User: An arginine stands among acidic neighbors on the strands that form most of this site. The target is a coenzyme Q-binding COQ10 START domain protein from a SAR86 cluster bacterium, and the binder is an antibody Fv.

Target: MPSNFNYEEFIAKDSKEVFELISNFEDYKNFLPGCTDSEILSRTKDYDIGRLNFNFFNKDYFIESRNSKMPTELNIKQLKGPFNSLDASWKVVEKDLGCLVIFSVEFNAPILLRPFMQQSLIDTFASKFISAFLKKVS

Starting binder: VH: DVQLQESGPSLVKPSQTLSLTCSVTGDSITRQSWSWIRKFPGNRLEYMGYVSSSGKAHYNPSLKSRISITRDTSKNQYYLDLNSVTTEDTATYYCANGLFEYWGQGTLVTVSA VL: DIVLTQSPATLSVTPGNSVSLSCRASQSDVNIVHWYQQKSHESPRLLIKYDNILESGIPSRFRGRGRGTRFRLSINSVETEDFGMYFCQQDWNHQKTFGGGTKLEIK

This is the structural model for those sequences.
Amino acid sequence: MPSNFNYEEFIAKDSKEVFELISNFEDYKNFLPGCTDSEILSRTKDYDIGRLNFNFFNKDYFIESRNSKMPTELNIKQLKGPFNSLDASWKVVEKDLGCLVIFSVEFNAPILLRPFMQQSLIDTFASKFISAFLKKVS
Amino acid sequence: DVQLQESGPSLVKPSQTLSLTCSVTGDSITRQSWSWIRKFPGNRLEYMGYVSSSGKAHYNPSLKSRISITRDTSKNQYYLDLNSVTTEDTATYYCANGLFEYWGQGTLVTVSA
Amino acid sequence: DIVLTQSPATLSVTPGNSVSLSCRASQSDVNIVHWYQQKSHESPRLLIKYDNILESGIPSRFRGRGRGTRFRLSINSVETEDFGMYFCQQDWNHQKTFGGGTKLEIK
């Protein structure tokens, strides 16, 4: 059974500027909680493959993802990482005095961890990452 | 299309430094990661290390004391330096991108007195 | 150290028959591999990435699967152009390791 988290917020800033900050995958090591590295492993015409490294509680994790970037949307699909699957997206919708930032993620935890994956814990972790992005764009 | 070409000496004496260049065409080397791999006689492949899109290098621990991988973004080239070579370093050396999707032609380097 | 064990070391096959090449990881943290072909006097060629994603331009007779630490490359109806070396490769924690290879040769 997949887990998910959805978030949206209005930002009183230019949508193009906000999207450039959110979609700069290689900058994530400079502001995401626990992120120790972010890099592009390869680029193709249709997508990039990137890697994010994390350290939480003295344990190292990493995710390799297919990153598809369109003018106002970034889609991130796990190819290799700690989840059975993970699909995330950022969308930035232009509005009269700013933009609406929309984030969603859907994921499946490993079978051994599923009984312990509660929505409140998911919301707590996702909110930390969202807060870091919002601070970057504010 | 991205293309890679190795260049450098084909013969190196023991205890010297093996230095190779990979010339990349078709894209900027700052846009992804770039690797060195070698193939020994007997068809054994060994990953040596890579330089990331941000310019950080990562090395195979078995080589960490002897290896350096650097790049020059103005020339669109990246480099392998392998110090203190022995005859066991005789191999065909390849450059490739970060996921080994594109490979150079390879260059045979013989280490011999 | 992470070891990838490929078996068999050599596999003889008559063209038209199907084969399966094995790759096994020494530790459970390895759960995805990539597969490469190398023909005589050529550079290695990526066939399959992330267990089962076929690289562009690779014939659909090649197929990859992985479960746990066991990985397989299948070639349905081997063609004469398929003979050569096959390597699996893993990338766990910045440590990239190749298997020892399987030589596919004509029977």

How should I read the swaps?

Expert: All structures and binding effects here are computed and would take experiments to confirm. H: and L: mark the heavy and light chains, each numbered sequentially, and unprefixed residues, like that arginine, Arg51, are the target's. Each step is compared with the template, the best design so far.

User: What does L:tyrosine 50 to asparagine do?

Expert: The calculation strongly disfavors it. In CDR-L2, the tyrosine lies against Ile49, Glu64, Leu79 and Lys80 and hydrogen-bonds to Glu64. The variant has no reliable docked position, perhaps because a short amide cannot cover that surface.

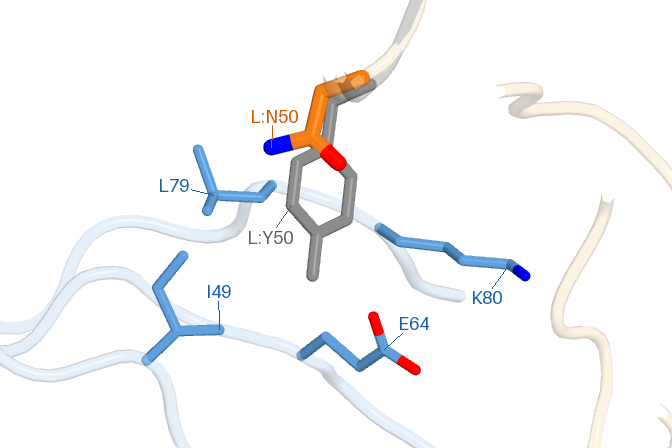
L:tyrosine 50 to asparagine, with the old side chain gray, the new one orange, and target Ile49, Glu64, Leu79 and Lys80 blue. Throughout, dashed lines are the polar contacts of just the one model drawn; the description keeps to bonds found in a majority of the models.

User: And H:tyrosine 50 to glycine with L:tyrosine 50 to valine?

Expert: The pair is predicted to be very damaging. It removes both the CDR-L2 ring and a CDR-H2 ring that rests on Glu39 and hydrogen-bonds to it. No dependable binding mode emerges, and the two losses cannot be separated.

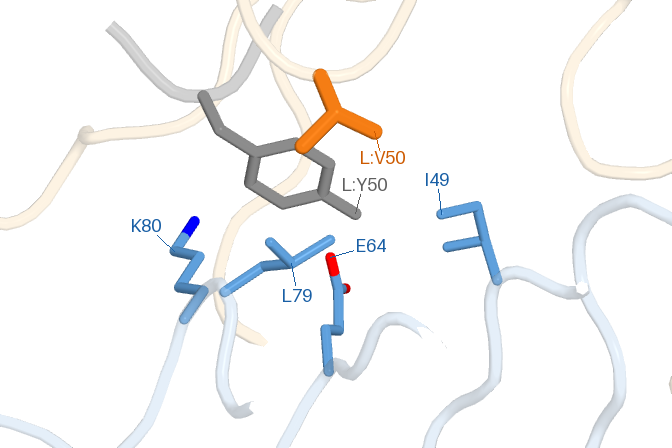
L:tyrosine 50 to valine, beside Ile49, Glu64, Leu79 and Lys80.

User: What about H:histidine 58 to tyrosine?

Expert: The modelled interface improves, and this becomes the template. Both CDR-H2 side chains only graze Asp37, so direct contact explains little. Elsewhere, H:Tyr50 gains a hydrogen bond to Arg51 and L:Asn93 bonds to Arg51 and Asn53, while L:Asp91 loses its salt bridge to Arg51.

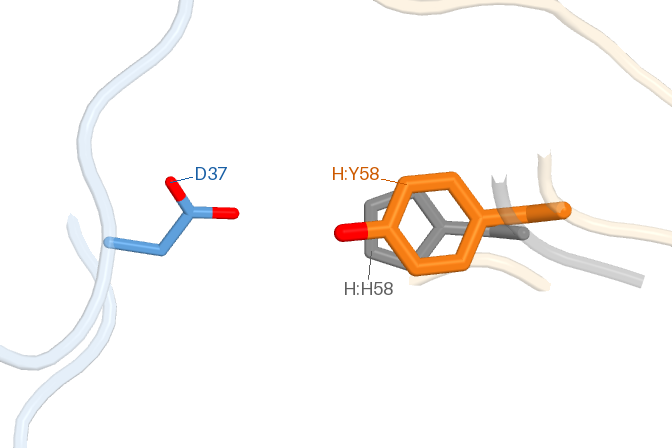
H:histidine 58 to tyrosine, near Asp37.

User: How does H:glycine 98 to arginine fare?

Expert: It is expected to hurt badly. This CDR-H3 glycine makes a backbone-to-backbone hydrogen bond with Leu41. With arginine, the model finds no convincing placement, suggesting too little room for a long side chain.

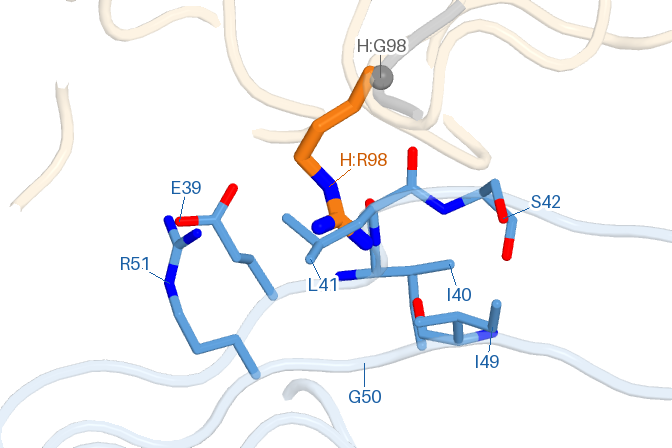
H:glycine 98 to arginine, near Ile40, Leu41, Ser42 and Ile49.

User: Suppose the swap is H:serine 53 to aspartate.

Expert: That is favored by the calculation and carried forward. In CDR-H2, serine hydrogen-bonds to Glu26 and the Ile40 backbone. Aspartate keeps the backbone bond and settles against Glu39 and Ile40, while H:Ser52 also meets Glu39. The closer fit may outweigh having a negative charge beside Glu26.

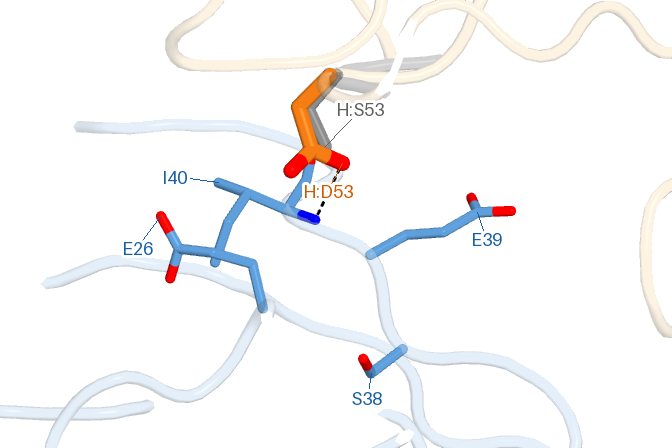
H:serine 53 to aspartate, among Glu26, Glu39 and Ile40.

User: What does L:tyrosine 50 to asparagine do on this template?

Expert: The modelled interface deteriorates sharply. Without the ring and its bond to Glu64, the Fv again has no trustworthy position, so the heavy-chain gains apparently cannot compensate.

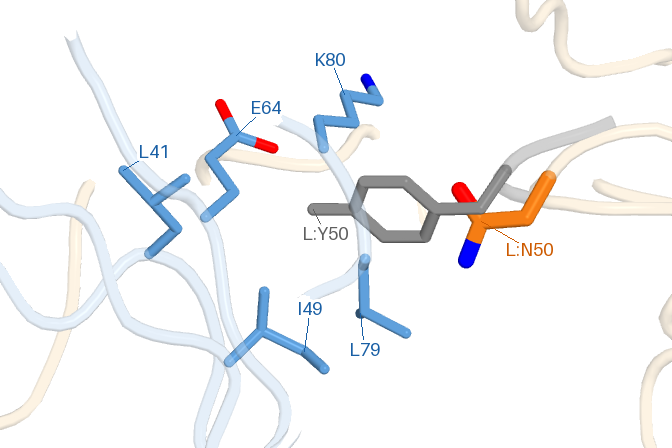
L:tyrosine 50 to asparagine, near Leu41, Ile49, Glu64, Leu79 and Lys80.

User: Now take L:isoleucine 32 to valine with L:histidine 94 to arginine.

Expert: Together they are predicted to be advantageous, and both enter the template. In CDR-L1, valine leans on Lys80 as isoleucine does. In CDR-L3, a histidine hydrogen bond to Arg51 gives way to arginine salt bridges with Asp37 and Glu39. Matching that acidic patch plausibly helps despite the nearby positive Arg51, though neither swap is tested alone.

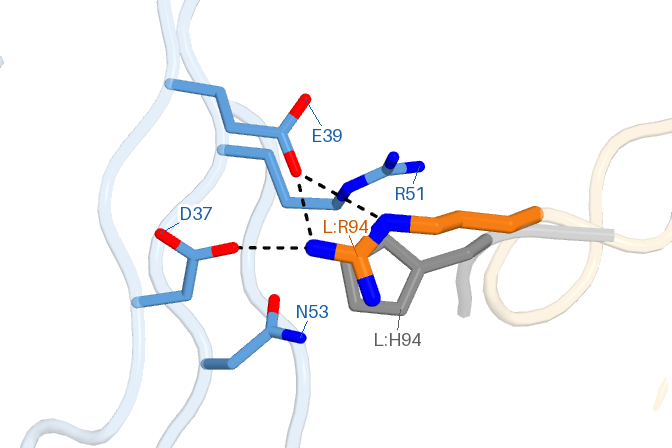
L:histidine 94 to arginine, with Asp37, Glu39, Arg51 and Asn53.

User: What happens with H:serine 33 to proline?

Expert: The predicted damage is large. This CDR-H1 serine bonds to the Ile40 backbone through both its own backbone and its side chain. Proline, lacking an amide hydrogen and a hydroxyl, keeps only the contact with Leu41. H:Asp53 also lets go of Ile40, so the grip on this strand seems to unravel.

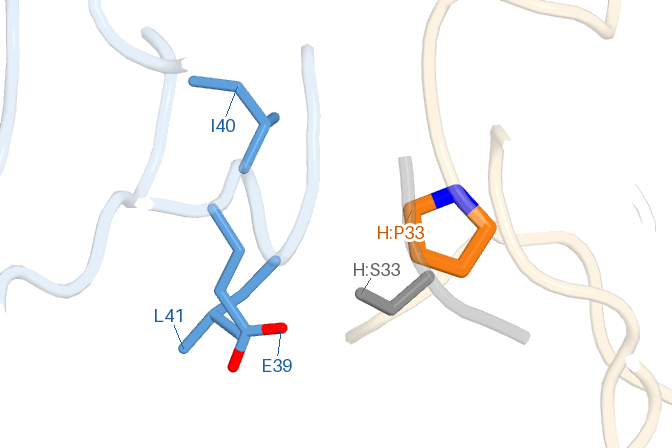
H:serine 33 to proline, beside Glu39, Ile40 and Leu41.

User: And H:glycine 98 to methionine with L:asparagine 93 to threonine?

Expert: This step is heavily disfavored by the calculation. Methionine touches Leu41, but the backbone bond is gone. In CDR-L3, threonine gives up asparagine's contact with Phe62 and just brushes Arg51 and Lys80. New Lys80 contacts from L:Asp91 and L:Trp92 do not offset the losses, and either swap could contribute.

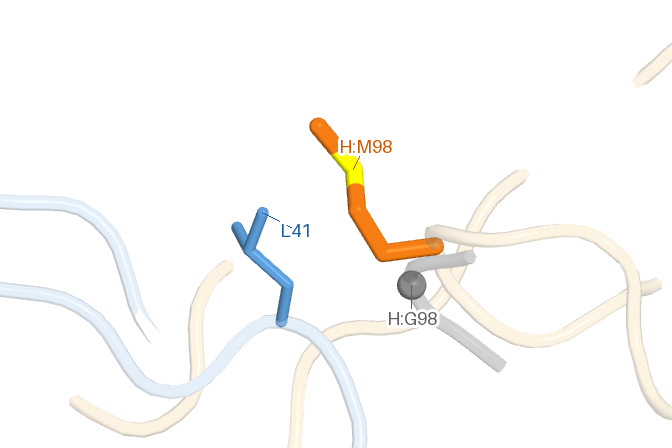
H:glycine 98 to methionine, next to Leu41.

User: How about H:arginine 31 to aspartate with L:lysine 49 to phenylalanine?

Expert: The combination is expected to hurt. In CDR-H1, aspartate turns a like-charge encounter with Arg43 into a salt bridge, but the backbone hydrogen bond there disappears. The framework lysine bonds to Tyr47 and rests on Ile49, whereas phenylalanine hardly reaches Tyr47. Those losses may outweigh the better charge match.

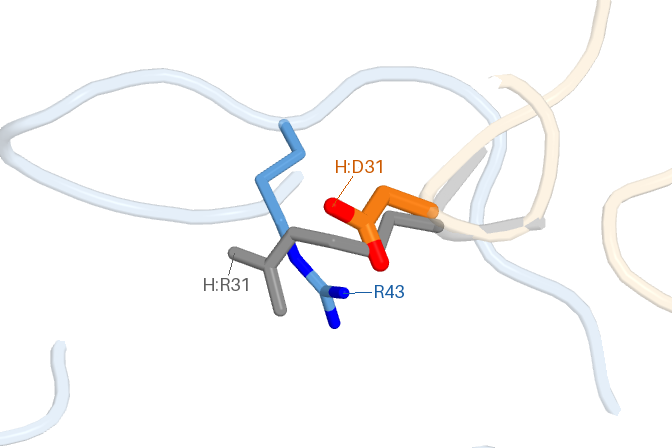
H:arginine 31 to aspartate, beside Arg43.

User: What of H:glutamine 32 to tryptophan?

Expert: Here the modelled interface deteriorates. The CDR-H1 glutamine contacts Ser42 and hydrogen-bonds to the Arg43 backbone. Tryptophan touches both residues without that bond, and the backbone pairings of H:Ser33 with Ile40 and H:Gly98 with Leu41 vanish. Its bulk probably pushes the loops off the strand.

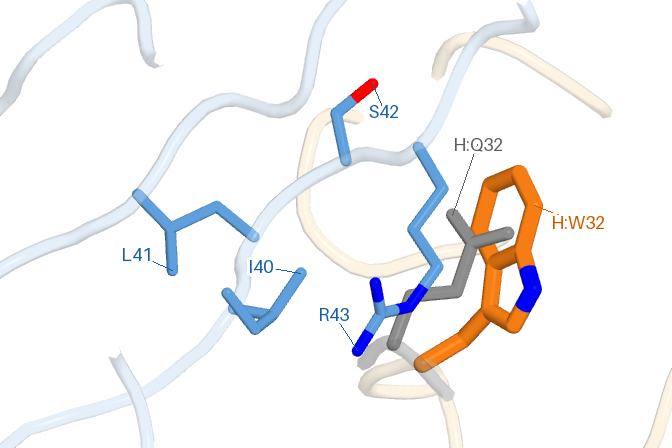
H:glutamine 32 to tryptophan, along Ile40, Leu41, Ser42 and Arg43.

User: Consider L:tyrosine 50 to aspartate with L:asparagine 93 to serine.

Expert: The calculation disfavors these swaps. Aspartate loses the ring's broad contact and its Glu64 bond, only skimming Arg66 and Leu79, and serine leaves Phe62 without finding a lasting partner. H:Lys56 gains a salt bridge to Asp37, but the thinner light-chain contact probably matters more.

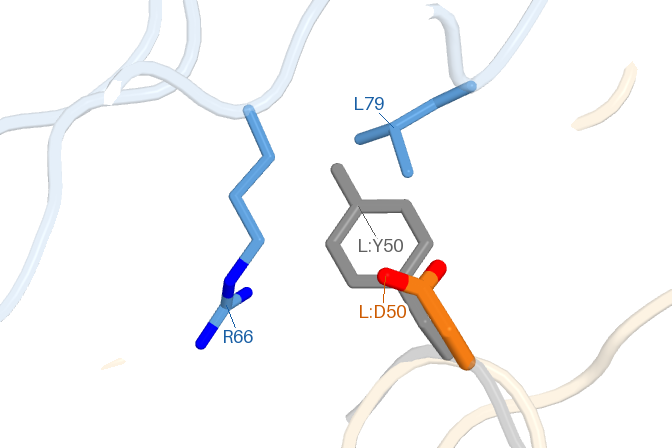
L:tyrosine 50 to aspartate, near Arg66 and Leu79.

User: What does H:glycine 98 to proline bring?

Expert: It is predicted to be severely damaging. Proline contacts Leu41 without the backbone bond, and H:Gln32 and H:Ser33 lose bonds to the same strand, although H:Asp53 gains a salt bridge to Lys29. As with arginine and methionine, a side chain here seems to obstruct the close approach.

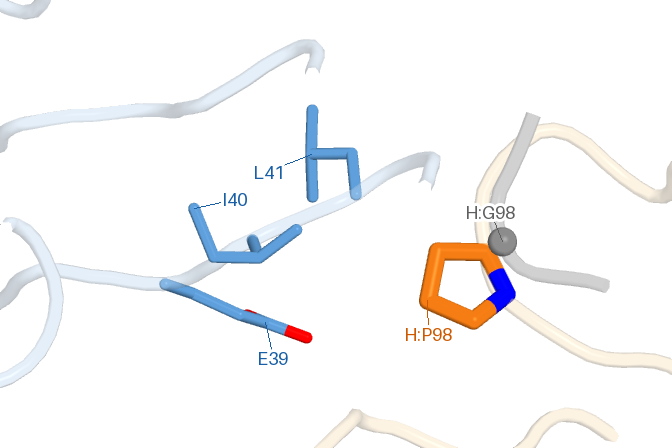
H:glycine 98 to proline, beside Glu39, Ile40 and Leu41.

User: And H:tyrosine 58 to leucine?

Expert: Leucine is expected to hurt. In the current template the tyrosine hydrogen-bonds to Asp37, while leucine, shorter and nonpolar, holds no steady contact. H:Lys56 pairs with Asp37 instead, apparently an incomplete substitute.

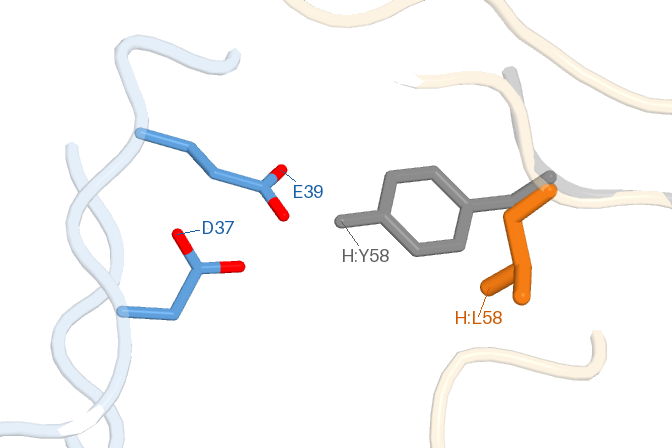
H:tyrosine 58 to leucine, near Asp37 and Glu39.

User: What about L:asparagine 31 to glycine?

Expert: It is predicted to be tolerated, with no clear change, and the template stays. This CDR-L1 asparagine only grazes Lys80 and Gly81, so glycine's lack of contact probably costs little.

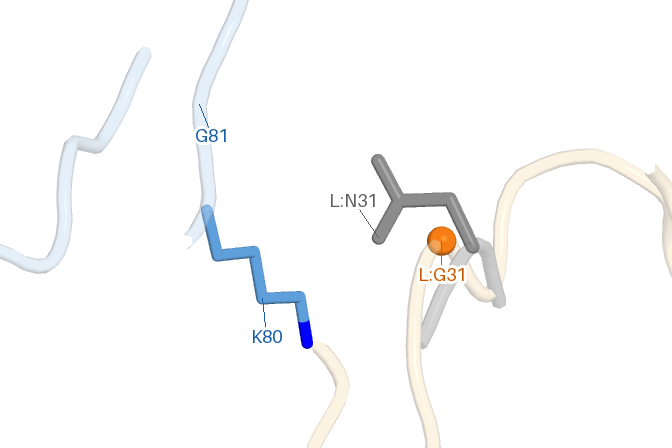
L:asparagine 31 to glycine, near Lys80 and Gly81.

User: How do H:arginine 31 to lysine and H:leucine 99 to tryptophan fare?

Expert: The calculation strongly disfavors the pair. The arginine lies along Arg43, and the CDR-H3 leucine nestles against Leu41, Ser42 and Ile49. The variant cannot be placed reliably. Tryptophan may overfill that spot, but an effect of lysine cannot be excluded.

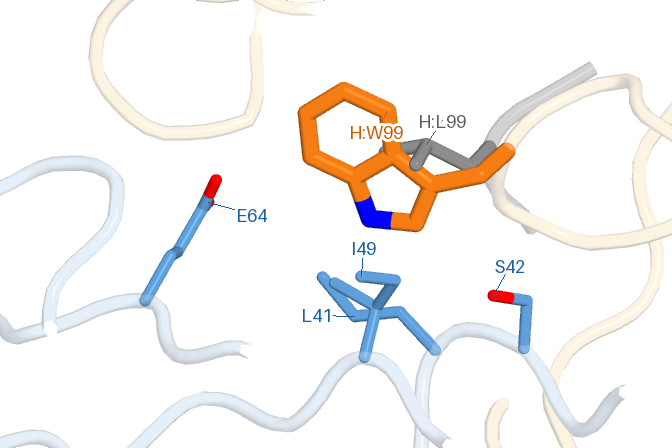
H:leucine 99 to tryptophan, among Leu41, Ser42, Ile49 and Glu64.

User: Which design comes out best overall?

Expert: The one carrying H:Tyr58, H:Asp53, L:Val32 and L:Arg94. It is predicted to be far better than the start, with a confidently modelled interface.

Its sequence: VH: DVQLQESGPSLVKPSQTLSLTCSVTGDSITRQSWSWIRKFPGNRLEYMGYVSDSGKAYYNPSLKSRISITRDTSKNQYYLDLNSVTTEDTATYYCANGLFEYWGQGTLVTVSA VL: DIVLTQSPATLSVTPGNSVSLSCRASQSDVNVVHWYQQKSHESPRLLIKYDNILESGIPSRFRGRGRGTRFRLSINSVETEDFGMYFCQQDWNRQKTFGGGTKLEIK

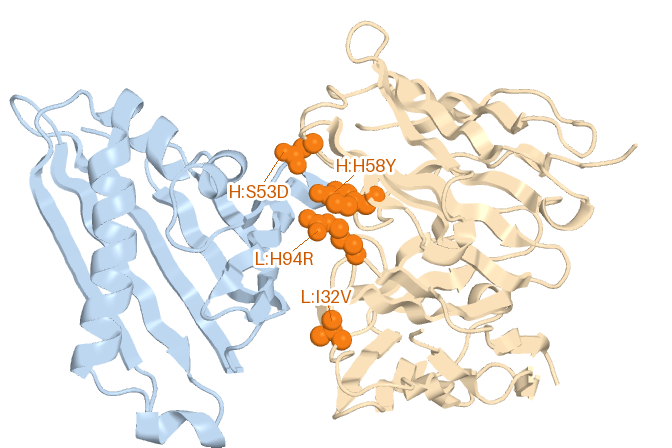
The whole final complex, with the target pale blue, the binder pale orange and side chains that differ from the start as orange spheres.

User: So what does this target want from a binder?

Expert: The predictions favor a close, hydrogen-bonded fit along the backbone from Ile40 to Arg43. That means glycine at H:98, a small hydrogen-bonding residue like H:Ser33, and a slender polar one like H:Gln32. H:Asp53 adds to that fit, and H:Leu99 supplies a medium-sized hydrophobic contact with Leu41 and Ile49.

They also favor tyrosine at L:50, covering Ile49, Leu79 and Lys80 while bonding to Glu64. The acidic patch at Asp37 and Glu39 suits hydrogen-bond donors and positive charge, supplied by H:Tyr58, H:Tyr50 and L:Arg94, though the evidence for the latter two comes from paired swaps. L:Asn31 appears dispensable.

The calculations argue against proline or added bulk along the strand, smaller side chains at L:50, and giving up established hydrogen bonds merely for extra contact or a better-looking charge match.